The starting design was an antibody Fv modelled against a DUF7344 domain-containing protein from Haladaptatus, possibly just one domain of it.

Target: MSSDSTDLPRTGTNSIGSDDLDTLMELLADHRRRYALYYLRKQESEVEIDELASRIAEWDSDDRERILTELRHKHLPKMEEVGIIERDGDEVRREDTNDPIDRYLDIAGEVEKLP

Starting design: VH: EVQLVQSGPELKKPGASVKVSCKASGYTFTKYLINWVRQAPGQGLEWMGWIDTKKGKPTYADDFKGRFVFSLDTSVSTAYLQISSLKAEDTAVYYCERENGGGNWGQGTLVTVSS VL: DIQVTQSPSSLSASVGDRVTITCITSTDVSDLINWYQQKPGKVPKLLISGASDLQPGVPSRFSGSGSGTDFTLTISSLQPEDVATYYCLQLSALISTFGQGTKVEIK

Predicted structure:
């Protein structure tokens, strides 16, 4: 990446928590975290973590049990720490932020040919 | 700050029941699951299961299906572990732990089952 | 059934020694292993998540490594405050499984 824009994603709120682009790019560097976000941004309400795992398994063509384990113990905690999602019991939803993360997800989604 | 405060020690006879409480504070109780962990005297840790604090749905490890019941009272941000038909082998310290808490464990409740 | 075997069950070392504790799982669990420290009379404390991710506030002498089935917790220079029992936890979708524990003492 030879240049960065002065419009680099900076949280419009402290809920994103992260102070630089490196944190956002690290979050997006895992395809299962991206897949989770592609699905969650289309939902108007909380999603069961089991449902999220099933959806990712369809796109990733991988073992649902393994994906569910990774979501519970690895991905959702990381995404919540950054402020992109919020837990609500055994459910999760995307936080509505002014952060332009959706612009990065749009580009990534075009590249991976996912919705 | 996140705190989980458990009820005090219990001395019971075989065949009795006990109910251990775990009162949470410092966060929205229904946001995160509560895990239960057992440690018999001089022994290692055993993961017993968890309860969905929004819906009240418990999940149990195989060894804890039956006599062990997880429950909630969300009006006082409290999770409960009830053990029925107590046996001497149930003598242990019982911990509650908040999902994604990074070390937010209750202080433990010693349950002693003795003739 | 998933089995988690931790070794040794106990060890005694001098201050400054390098201490190594191993955890072996019966199936490939990728990096889905946590390490806990439980000091005598205290509640367990998470040291390392995801096999190698050191938790905030944990001294840098602690490190974790491994992937798949073989995992290691290392204390590069044992200190008196490290007297504890250490547990690995194999993470699972429903119920996770602790290793048997390793008791570490100063000789």
């Amino acid at each position: 990446m030879s240049s960065d824009s002065t419009d680099l994603p900076r949280t419009g709120t402290n809920s994103i928590g992260s102070d630089d682009l490196d944190t956002l790019m690290e979050l997006l560097a895992d395809h299962r975290r991206r897949y989770a976000l592609y699905y969650l941004r289309k939902q108007e309400s909380e999603v069961e973590i089991d449902e999220l795992a099933s959806r990712i398994a369809e796109w990733d063509s991988d073992d649902r049990e393994r994906i569910l384990t990774e979501l519970r113990h690895k991905h959702l905690p990381k995404m919540e720490e950054v402020g992109i999602i919020e837990r609500d019991g055994d459910e999760v939803r995307r936080e509505d932020t002014n952060d332009p993360i959706d612009r990065y997800l749009d580009i990534a989604g075009e590249v991976e040919k996912l919705p | 700050e996140v705190q989980l405060v458990q009820s005090g020690p219990e001395l019971k006879k075989p065949g009795a029941s006990v109910k251990v409480s775990c009162k949470a504070s410092g966060y929205t109780f229904t946001k995160y699951l509560i895990n239960w962990v057992r440690q018999a005297p001089g022994q290692g840790l055993e993961w017993m299961g968890w309860i969905d604090t929004k819906k009240g749905k418990p999940t149990y490890a195989d060894d804890f299906k039956g006599r062990f019941v997880f429950s909630l009272d969300t009006s006082v941000s409290t999770a409960y572990l009830q053990i029925s038909s107590l046996k001497a082998e149930d003598t242990a310290v019982y911990y509650c732990e908040r999902e994604n808490g990074g070390g937010n464990w209750g202080q433990g409740t010693l349950v002693t089952v003795s003739s | 059934d998933i089995q988690v075997t931790q070794s040794p069950s106990s060890l005694s070392a001098s201050v400054g020694d390098r201490v190594t504790i191993t955890c072996i799982t019966s199936t490939d669990v990728s990096d889905l292993i946590n390490w806990y420290q439980q000091k005598p009379g205290k509640v367990p404390k998470l040291l390392i998540s995801g096999a190698s991710d050191l938790q905030p506030g944990v001294p840098s002498r602690f490190s974790g490594s491994g992937s798949g089935t073989d995992f290691t917790l290392t204390i590069s220079s044992l200190q008196p405050e490290d007297v504890a029992t250490y547990y690995c936890l194999q993470l699972s979708a429903l119920i996770s499984t602790f290793g048997q524990g390793t008791k570490v003492e100063i000789k």

Residues are numbered sequentially along each chain. All structures and binding changes here were computed, so they are presumably reasonable estimates but not measurements.

The heavy chain covered the target's strands and loop from Arg87 to Glu91, with salt bridges from heavy-chain Lys54 to target Asp88 and Glu91, and from heavy-chain Glu99 to target Arg87. The light chain lay along the target's helical stretch from Glu65 to Lys74. Each mutant was compared with the parent, the best design so far.

## Mutant 1: three heavy-chain loops

Heavy-chain Lys31 was changed to His, Asp52 to Thr and Glu99 to Tyr. Lys31 had rested on target Arg87, Asp52 had hydrogen-bonded to the backbone of target Asp90, and Glu99 had paired with Arg87. Predicted binding was far weaker. No reliable pose emerged, although the loss of a charge pair may have contributed.

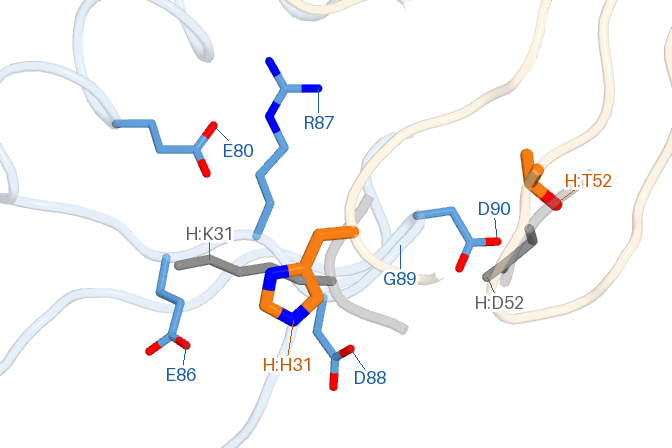
Heavy-chain Lys31 to His and Asp52 to Thr near target Arg87, Gly89 and Asp90, with old side chains gray, new ones orange and target residues blue. These views use one predicted model apiece and draw its polar contacts as dashes; the text goes by what most predictions agree on, which may be fewer bonds.

## Mutant 2: heavy-chain 33 and 100, light-chain 92

The edits were heavy-chain Leu33 to Ile and Asn100 to His, with light-chain Ser92 to Thr. Leu33 had touched target Gly89 and Asp90, Asn100 had grazed the target, and the Ser92 backbone had bonded to target His73. Predicted binding was essentially unchanged, so the parent stayed. His100 hydrogen-bonded to target Glu80 while Ile33 lost Gly89, perhaps an even trade.

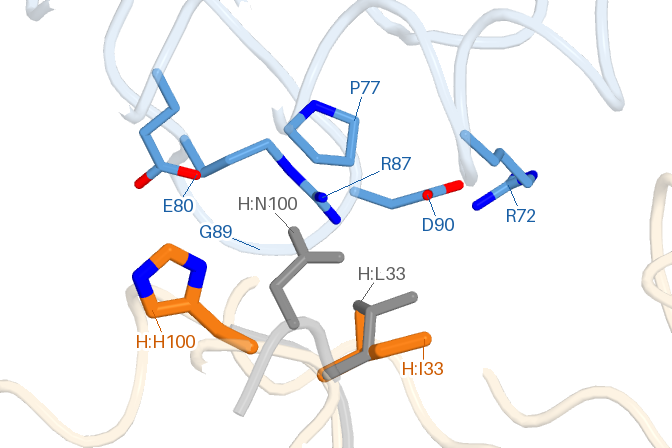
Heavy-chain Leu33 to Ile and Asn100 to His near target Glu80, Gly89 and Asp90.

## Mutant 3: heavy-chain 31, light-chain 92

Heavy-chain Lys31 to Asn and light-chain Ser92 to Arg replaced partners of target Arg87 and His73. Predicted binding weakened. Asn31 no longer touched Arg87. Arg92 formed a salt bridge with target Asp62 but approached target Arg32 and Arg66, whose repulsion may have offset it.

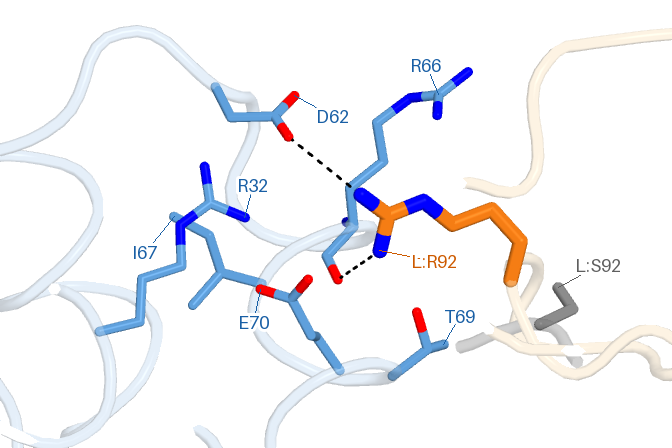
Light-chain Ser92 to Arg near target Arg32, Asp62 and Arg66, with the old binder overlaid on the new pose.

## Mutant 4: two tyrosines

Heavy-chain Asp52, against target Gly89 and Asp90, went to Tyr, as did light-chain Ser92, beside target His73. The result was much weaker predicted binding and an uncertain pose. Either ring may have been too bulky.

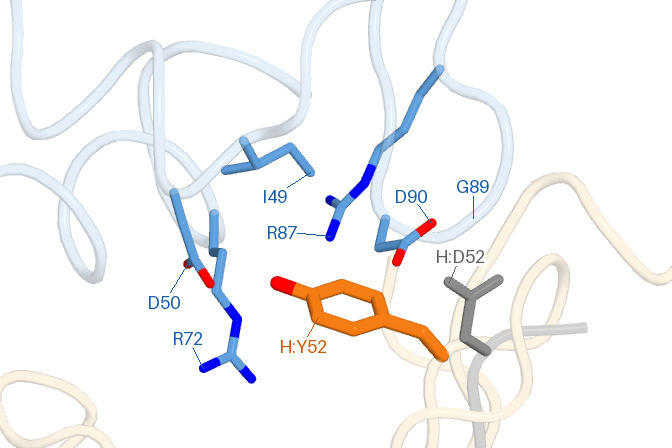
Heavy-chain Asp52 to Tyr near target Gly89 and Asp90.

## Mutant 5: heavy-chain 99, light-chain 93

Heavy-chain Glu99 to Thr came with light-chain Ala93 to Gln. Glu99 had paired with target Arg87, and Ala93 had nestled against target Glu65, Leu68 and Thr69. Binding was predicted to be far weaker. With no dependable pose, lost charge and crowding were only possible explanations.

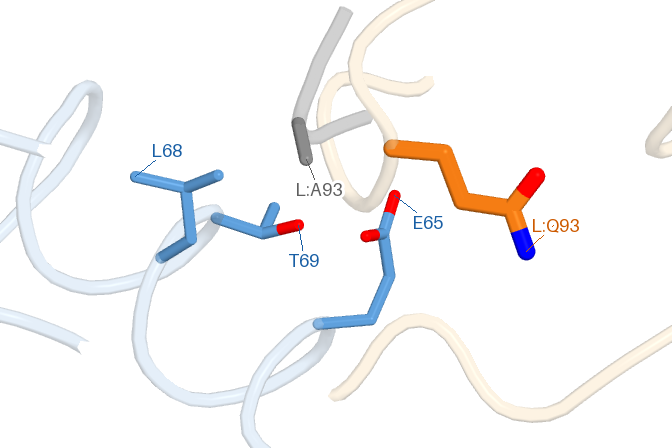
Light-chain Ala93 to Gln, overlaid on the parent's pose, near target Glu65, Leu68 and Thr69.

## Mutant 6: light-chain 30 and 93

Light-chain Ser30, which brushed target Arg66, went to Asp, and light-chain Ala93, against the helix, went to Ser. Predicted binding became far weaker. The complex could not be placed confidently, leaving the cause open.

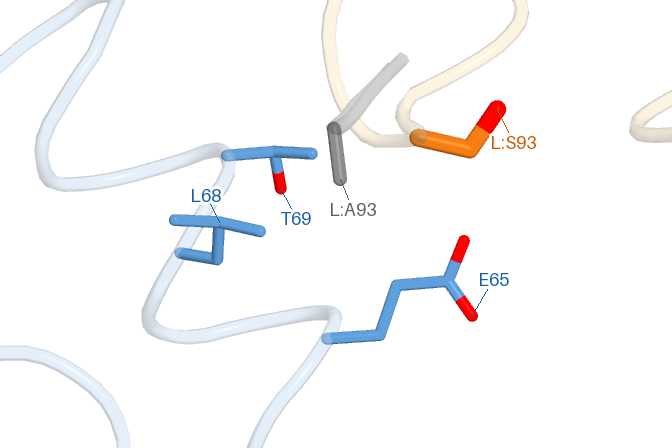
Light-chain Ala93 to Ser beside target Glu65, Leu68 and Thr69.

## Mutant 7: heavy-chain 31 and 32

Heavy-chain Lys31 was changed to Arg and Tyr32 to His. Both had leaned on target Arg87, and Tyr32 had hydrogen-bonded to target Glu80. Modelled binding was weaker, and the pose was unsettled. The shorter His may have failed to reach Glu80.

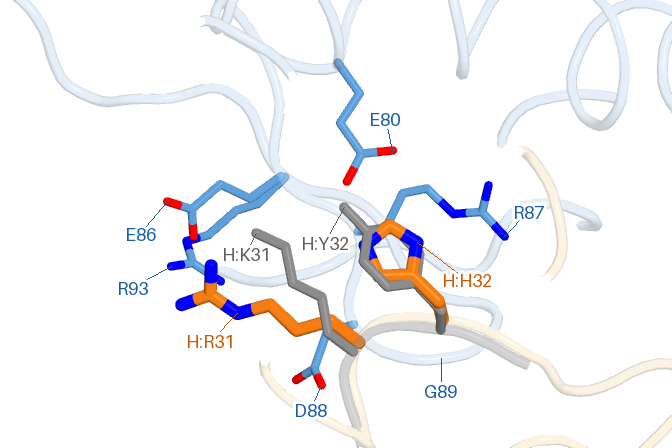
Heavy-chain Lys31 to Arg and Tyr32 to His near target Glu80 and Arg87.

## Mutant 8: heavy-chain 31, light-chain 30

Heavy-chain Lys31 to Ala and light-chain Ser30 to Asp altered neighbors of target Arg87 and Arg66, respectively. Predicted binding weakened sharply. There was no trustworthy pose to show which edit mattered.

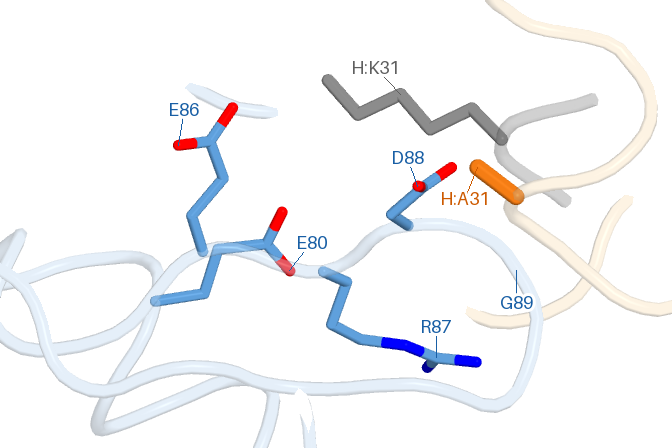
Heavy-chain Lys31 to Ala near target Glu86, Arg87 and Gly89.

## Mutant 9: two prolines

Light-chain Val29 and Ser30 both went to Pro. Val29 had made no lasting contact, and Ser30 had only skimmed target Arg66. Predicted binding was stronger, and this mutant became the parent. Pro30 lay against target Arg66 and Glu70, while Pro29 stayed clear and light-chain Asp31 lost its salt bridge to target Lys74. Added packing or a stiffer loop could explain the gain.

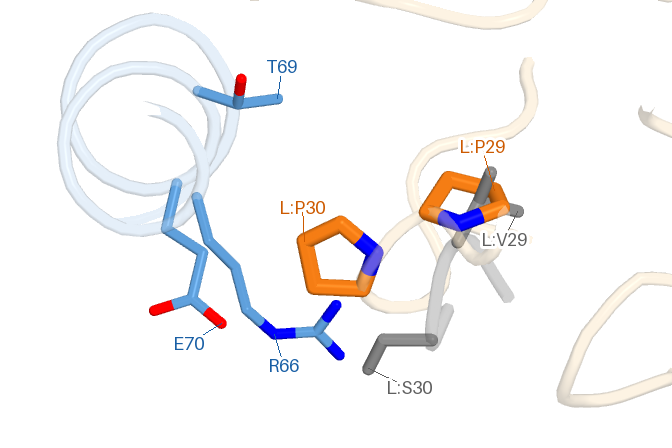
Light-chain Val29 to Pro and Ser30 to Pro near target Arg66, Thr69 and Glu70.

## Mutant 10: light-chain 30, 92 and 93

Light-chain Pro30 went to His, Ser92 to Arg and Ala93 to Ser. Together they had lined the target helix from Arg66 to His73. Far weaker binding was predicted. The pose was unreliable, though Arg92 may again have met like charges.

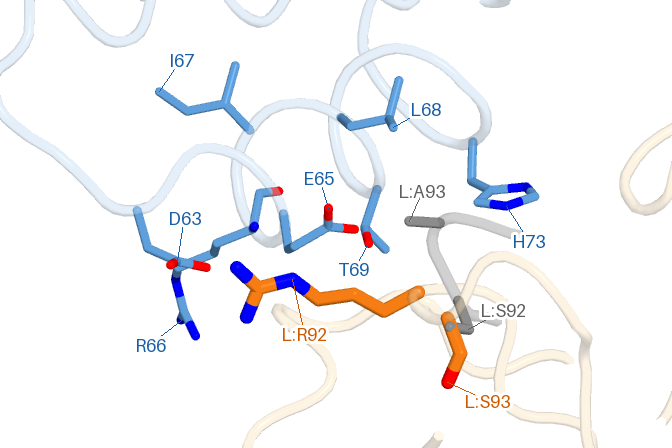
Light-chain Ser92 to Arg and Ala93 to Ser, overlaid on the parent's pose, near target Arg66, Thr69 and His73.

## Mutant 11: heavy-chain 100, light-chain 30

Heavy-chain Asn100 to Thr accompanied light-chain Pro30 to His. Asn100 had made only glancing contacts, whereas Pro30 had rested on target Arg66 and Glu70. Predicted binding was much weaker, with no clear pose to explain why.

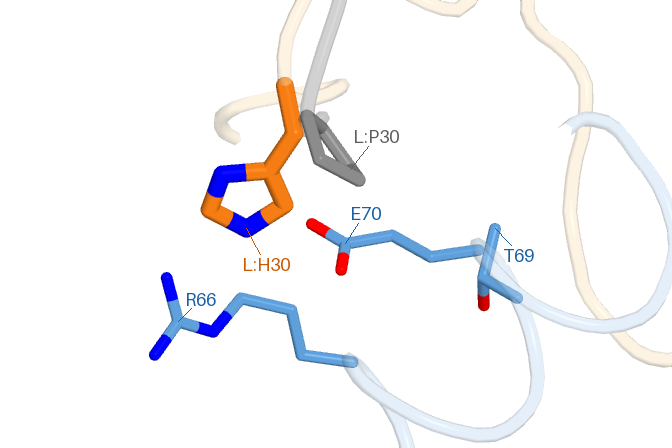
Light-chain Pro30 to His beside target Arg66, Thr69 and Glu70.

## Mutant 12: a phenylalanine and two serines

Heavy-chain Leu33, on target Gly89 and Asp90, went to Phe. Light-chain Pro30 and Ala93, both on the helix, went to Ser. Predicted binding came out weaker. Phe33 reached target Arg72 and Ser30 hydrogen-bonded to target Arg66 and Glu70, but Ser93 scarcely met the helix, and heavy-chain Asp52 lost its bond to Asp90. The losses plausibly outweighed the gains.

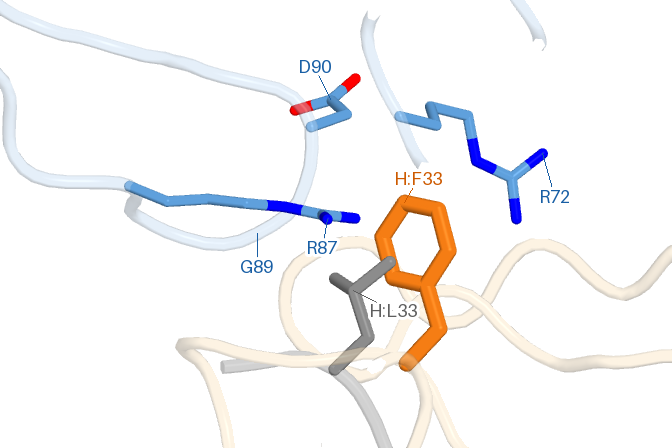
Heavy-chain Leu33 to Phe near target Arg72, Gly89 and Asp90.

## Mutant 13: heavy-chain 33 and 52

Heavy-chain Leu33 to Phe and Asp52 to Gly changed two residues touching target Gly89 and Asp90. Computed binding was far weaker. Phe33 added target Arg72 and Arg87, but Gly52 made no stable contact, and heavy-chain Tyr32 came off Arg87. Removing the Asp52 side chain may have loosened the hold on the target loop.

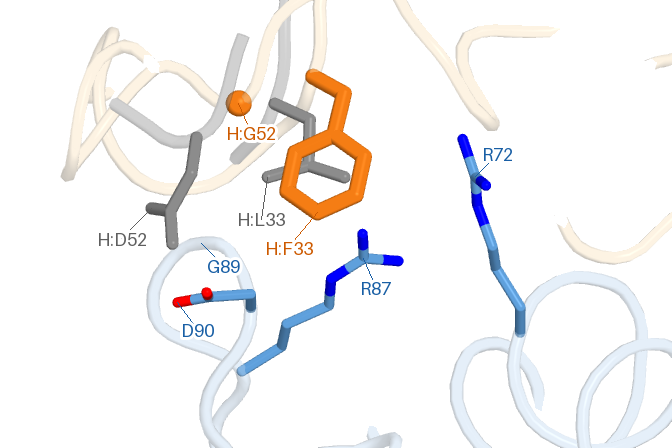
Heavy-chain Leu33 to Phe and Asp52 to Gly near target Arg72, Arg87, Gly89 and Asp90.

## Mutant 14: heavy-chain 33, light-chain 32 and 92

Heavy-chain Leu33 to Tyr joined light-chain Leu32 to Val and Ser92 to Thr. Leu33 had touched target Gly89 and Asp90, Leu32 target Thr69, Glu70 and His73, and Ser92 that same histidine. Predicted binding strengthened, and all three edits were carried forward.

Tyr33 lay against target Arg72 and hydrogen-bonded to Asp90, while heavy-chain Glu99 gained a salt bridge to Arg72. Val32 and Thr92 kept the earlier contacts. A ring bearing a hydroxyl likely suited this charged patch, although no edit was tested alone.

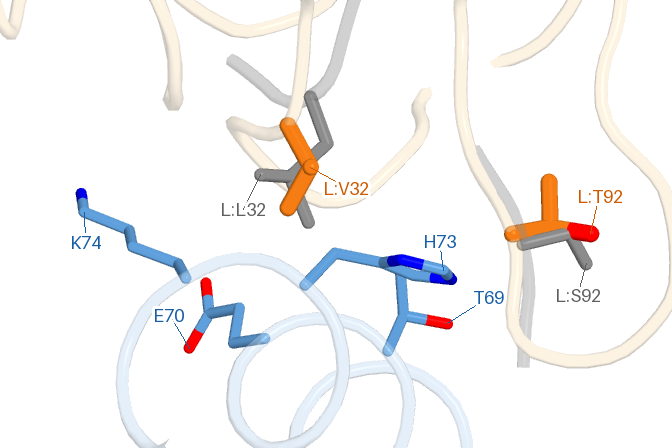
Light-chain Leu32 to Val and Ser92 to Thr near target Thr69, Glu70 and His73.

## Mutant 15: the same three positions

Heavy-chain Tyr33, against target Arg72 and Asp90, went to Ala. Beside target His73, light-chain Val32 went back to Leu and Thr92 to Ser. Predicted binding was far weaker. Ala33 lost touch with the target, while the restored residues still engaged His73. Only Ala33 distinguished this sequence from mutant 9, suggesting that the position needed a substantial side chain.

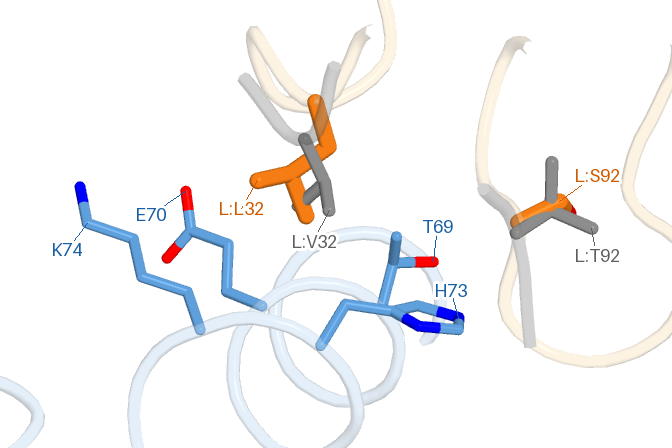
Light-chain Val32 to Leu and Thr92 to Ser near target Thr69, His73 and Lys74.

## Mutant 16: three aliphatic side chains

Heavy-chain Lys55 went to Val, with light-chain Pro30 to Leu and Thr92 to Val. Lys55 had grazed target Asp90, Pro30 had covered target Arg66, Thr69 and Glu70, and Thr92 had bonded to target His73. Much weaker predicted binding followed. Val55 made no steady contact and light-chain Val32 lost Glu70, but such small shifts did not explain the drop.

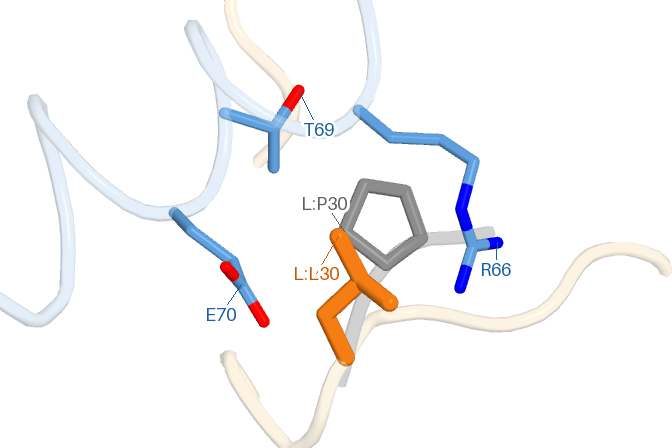
Light-chain Pro30 to Leu beside target Arg66, Thr69 and Glu70.

## Mutant 17: a glycine and a serine

Light-chain Pro30, on target Arg66, Thr69 and Glu70, went to Gly, and light-chain Ala93, at target Leu68 and Thr69, went to Ser. Binding was predicted to be stronger, and both edits were kept.

Gly30 hardly touched the helix, and Ser93 retained the alanine's contacts. New backbone hydrogen bonds linked light-chain Pro29 to target Thr69 and light-chain Asp31 to target Glu70, while heavy-chain Asn100 bonded to the backbone of target Arg72. Glycine may have let its loop settle closer.

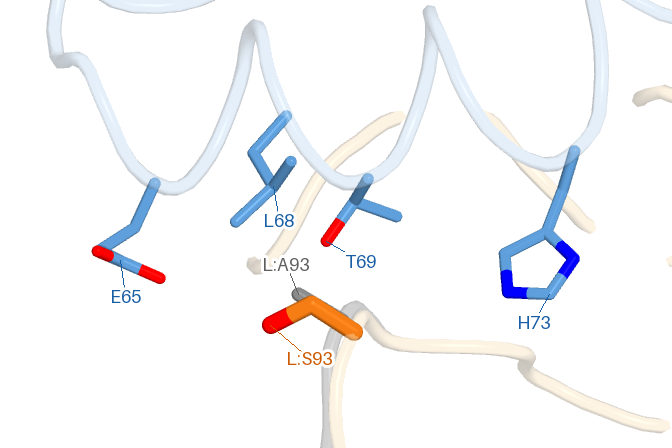
Light-chain Ala93 to Ser near target Glu65, Leu68, Thr69 and His73.

## The resulting design

Mutant 17 was the best overall, with far stronger predicted binding than the start. It carried heavy-chain Tyr33 and light-chain Pro29, Gly30, Val32, Thr92 and Ser93.

Final design: VH: EVQLVQSGPELKKPGASVKVSCKASGYTFTKYYINWVRQAPGQGLEWMGWIDTKKGKPTYADDFKGRFVFSLDTSVSTAYLQISSLKAEDTAVYYCERENGGGNWGQGTLVTVSS VL: DIQVTQSPSSLSASVGDRVTITCITSTDPGDVINWYQQKPGKVPKLLISGASDLQPGVPSRFSGSGSGTDFTLTISSLQPEDVATYYCLQLTSLISTFGQGTKVEIK

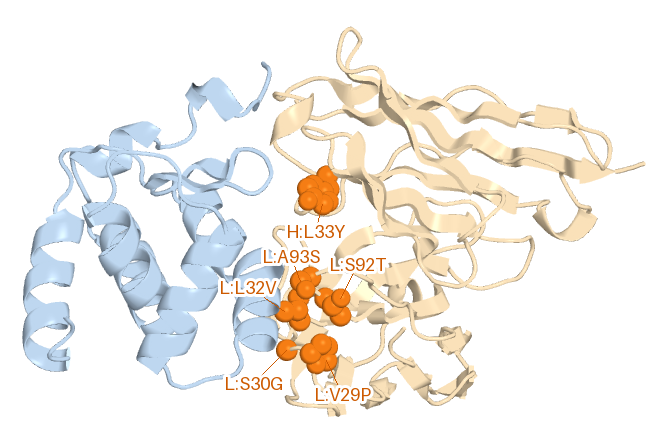
The whole final complex, with the target pale blue, the binder pale orange and side chains that differ from the start as orange spheres.

On the heavy chain, the predictions favored hydrogen-bonding rings: Tyr32 against target Glu80 and Arg87, and Tyr33 against target Arg72 and Asp90, with Trp50 also on Arg72. Complementary charges completed this half, with heavy-chain Lys54 facing target Asp88 and Glu91, and heavy-chain Glu99 facing both arginines. Along the target helix, they favored compact light-chain residues and backbone hydrogen bonds, with Pro at 29, Gly or Pro at 30, Val at 32, Thr at 92 and Ala or Ser at 93.

The predictions argued against replacing heavy-chain Lys31, Asp52 or Glu99, or shrinking heavy-chain 33 to Ala. On the light chain, they disfavored Asp, His or Leu at 30 and large side chains at 92 or 93. Because edits came in groups, these preferences were tentative: light-chain Ser93 appeared in three mutants with weaker predicted binding and also in the best design.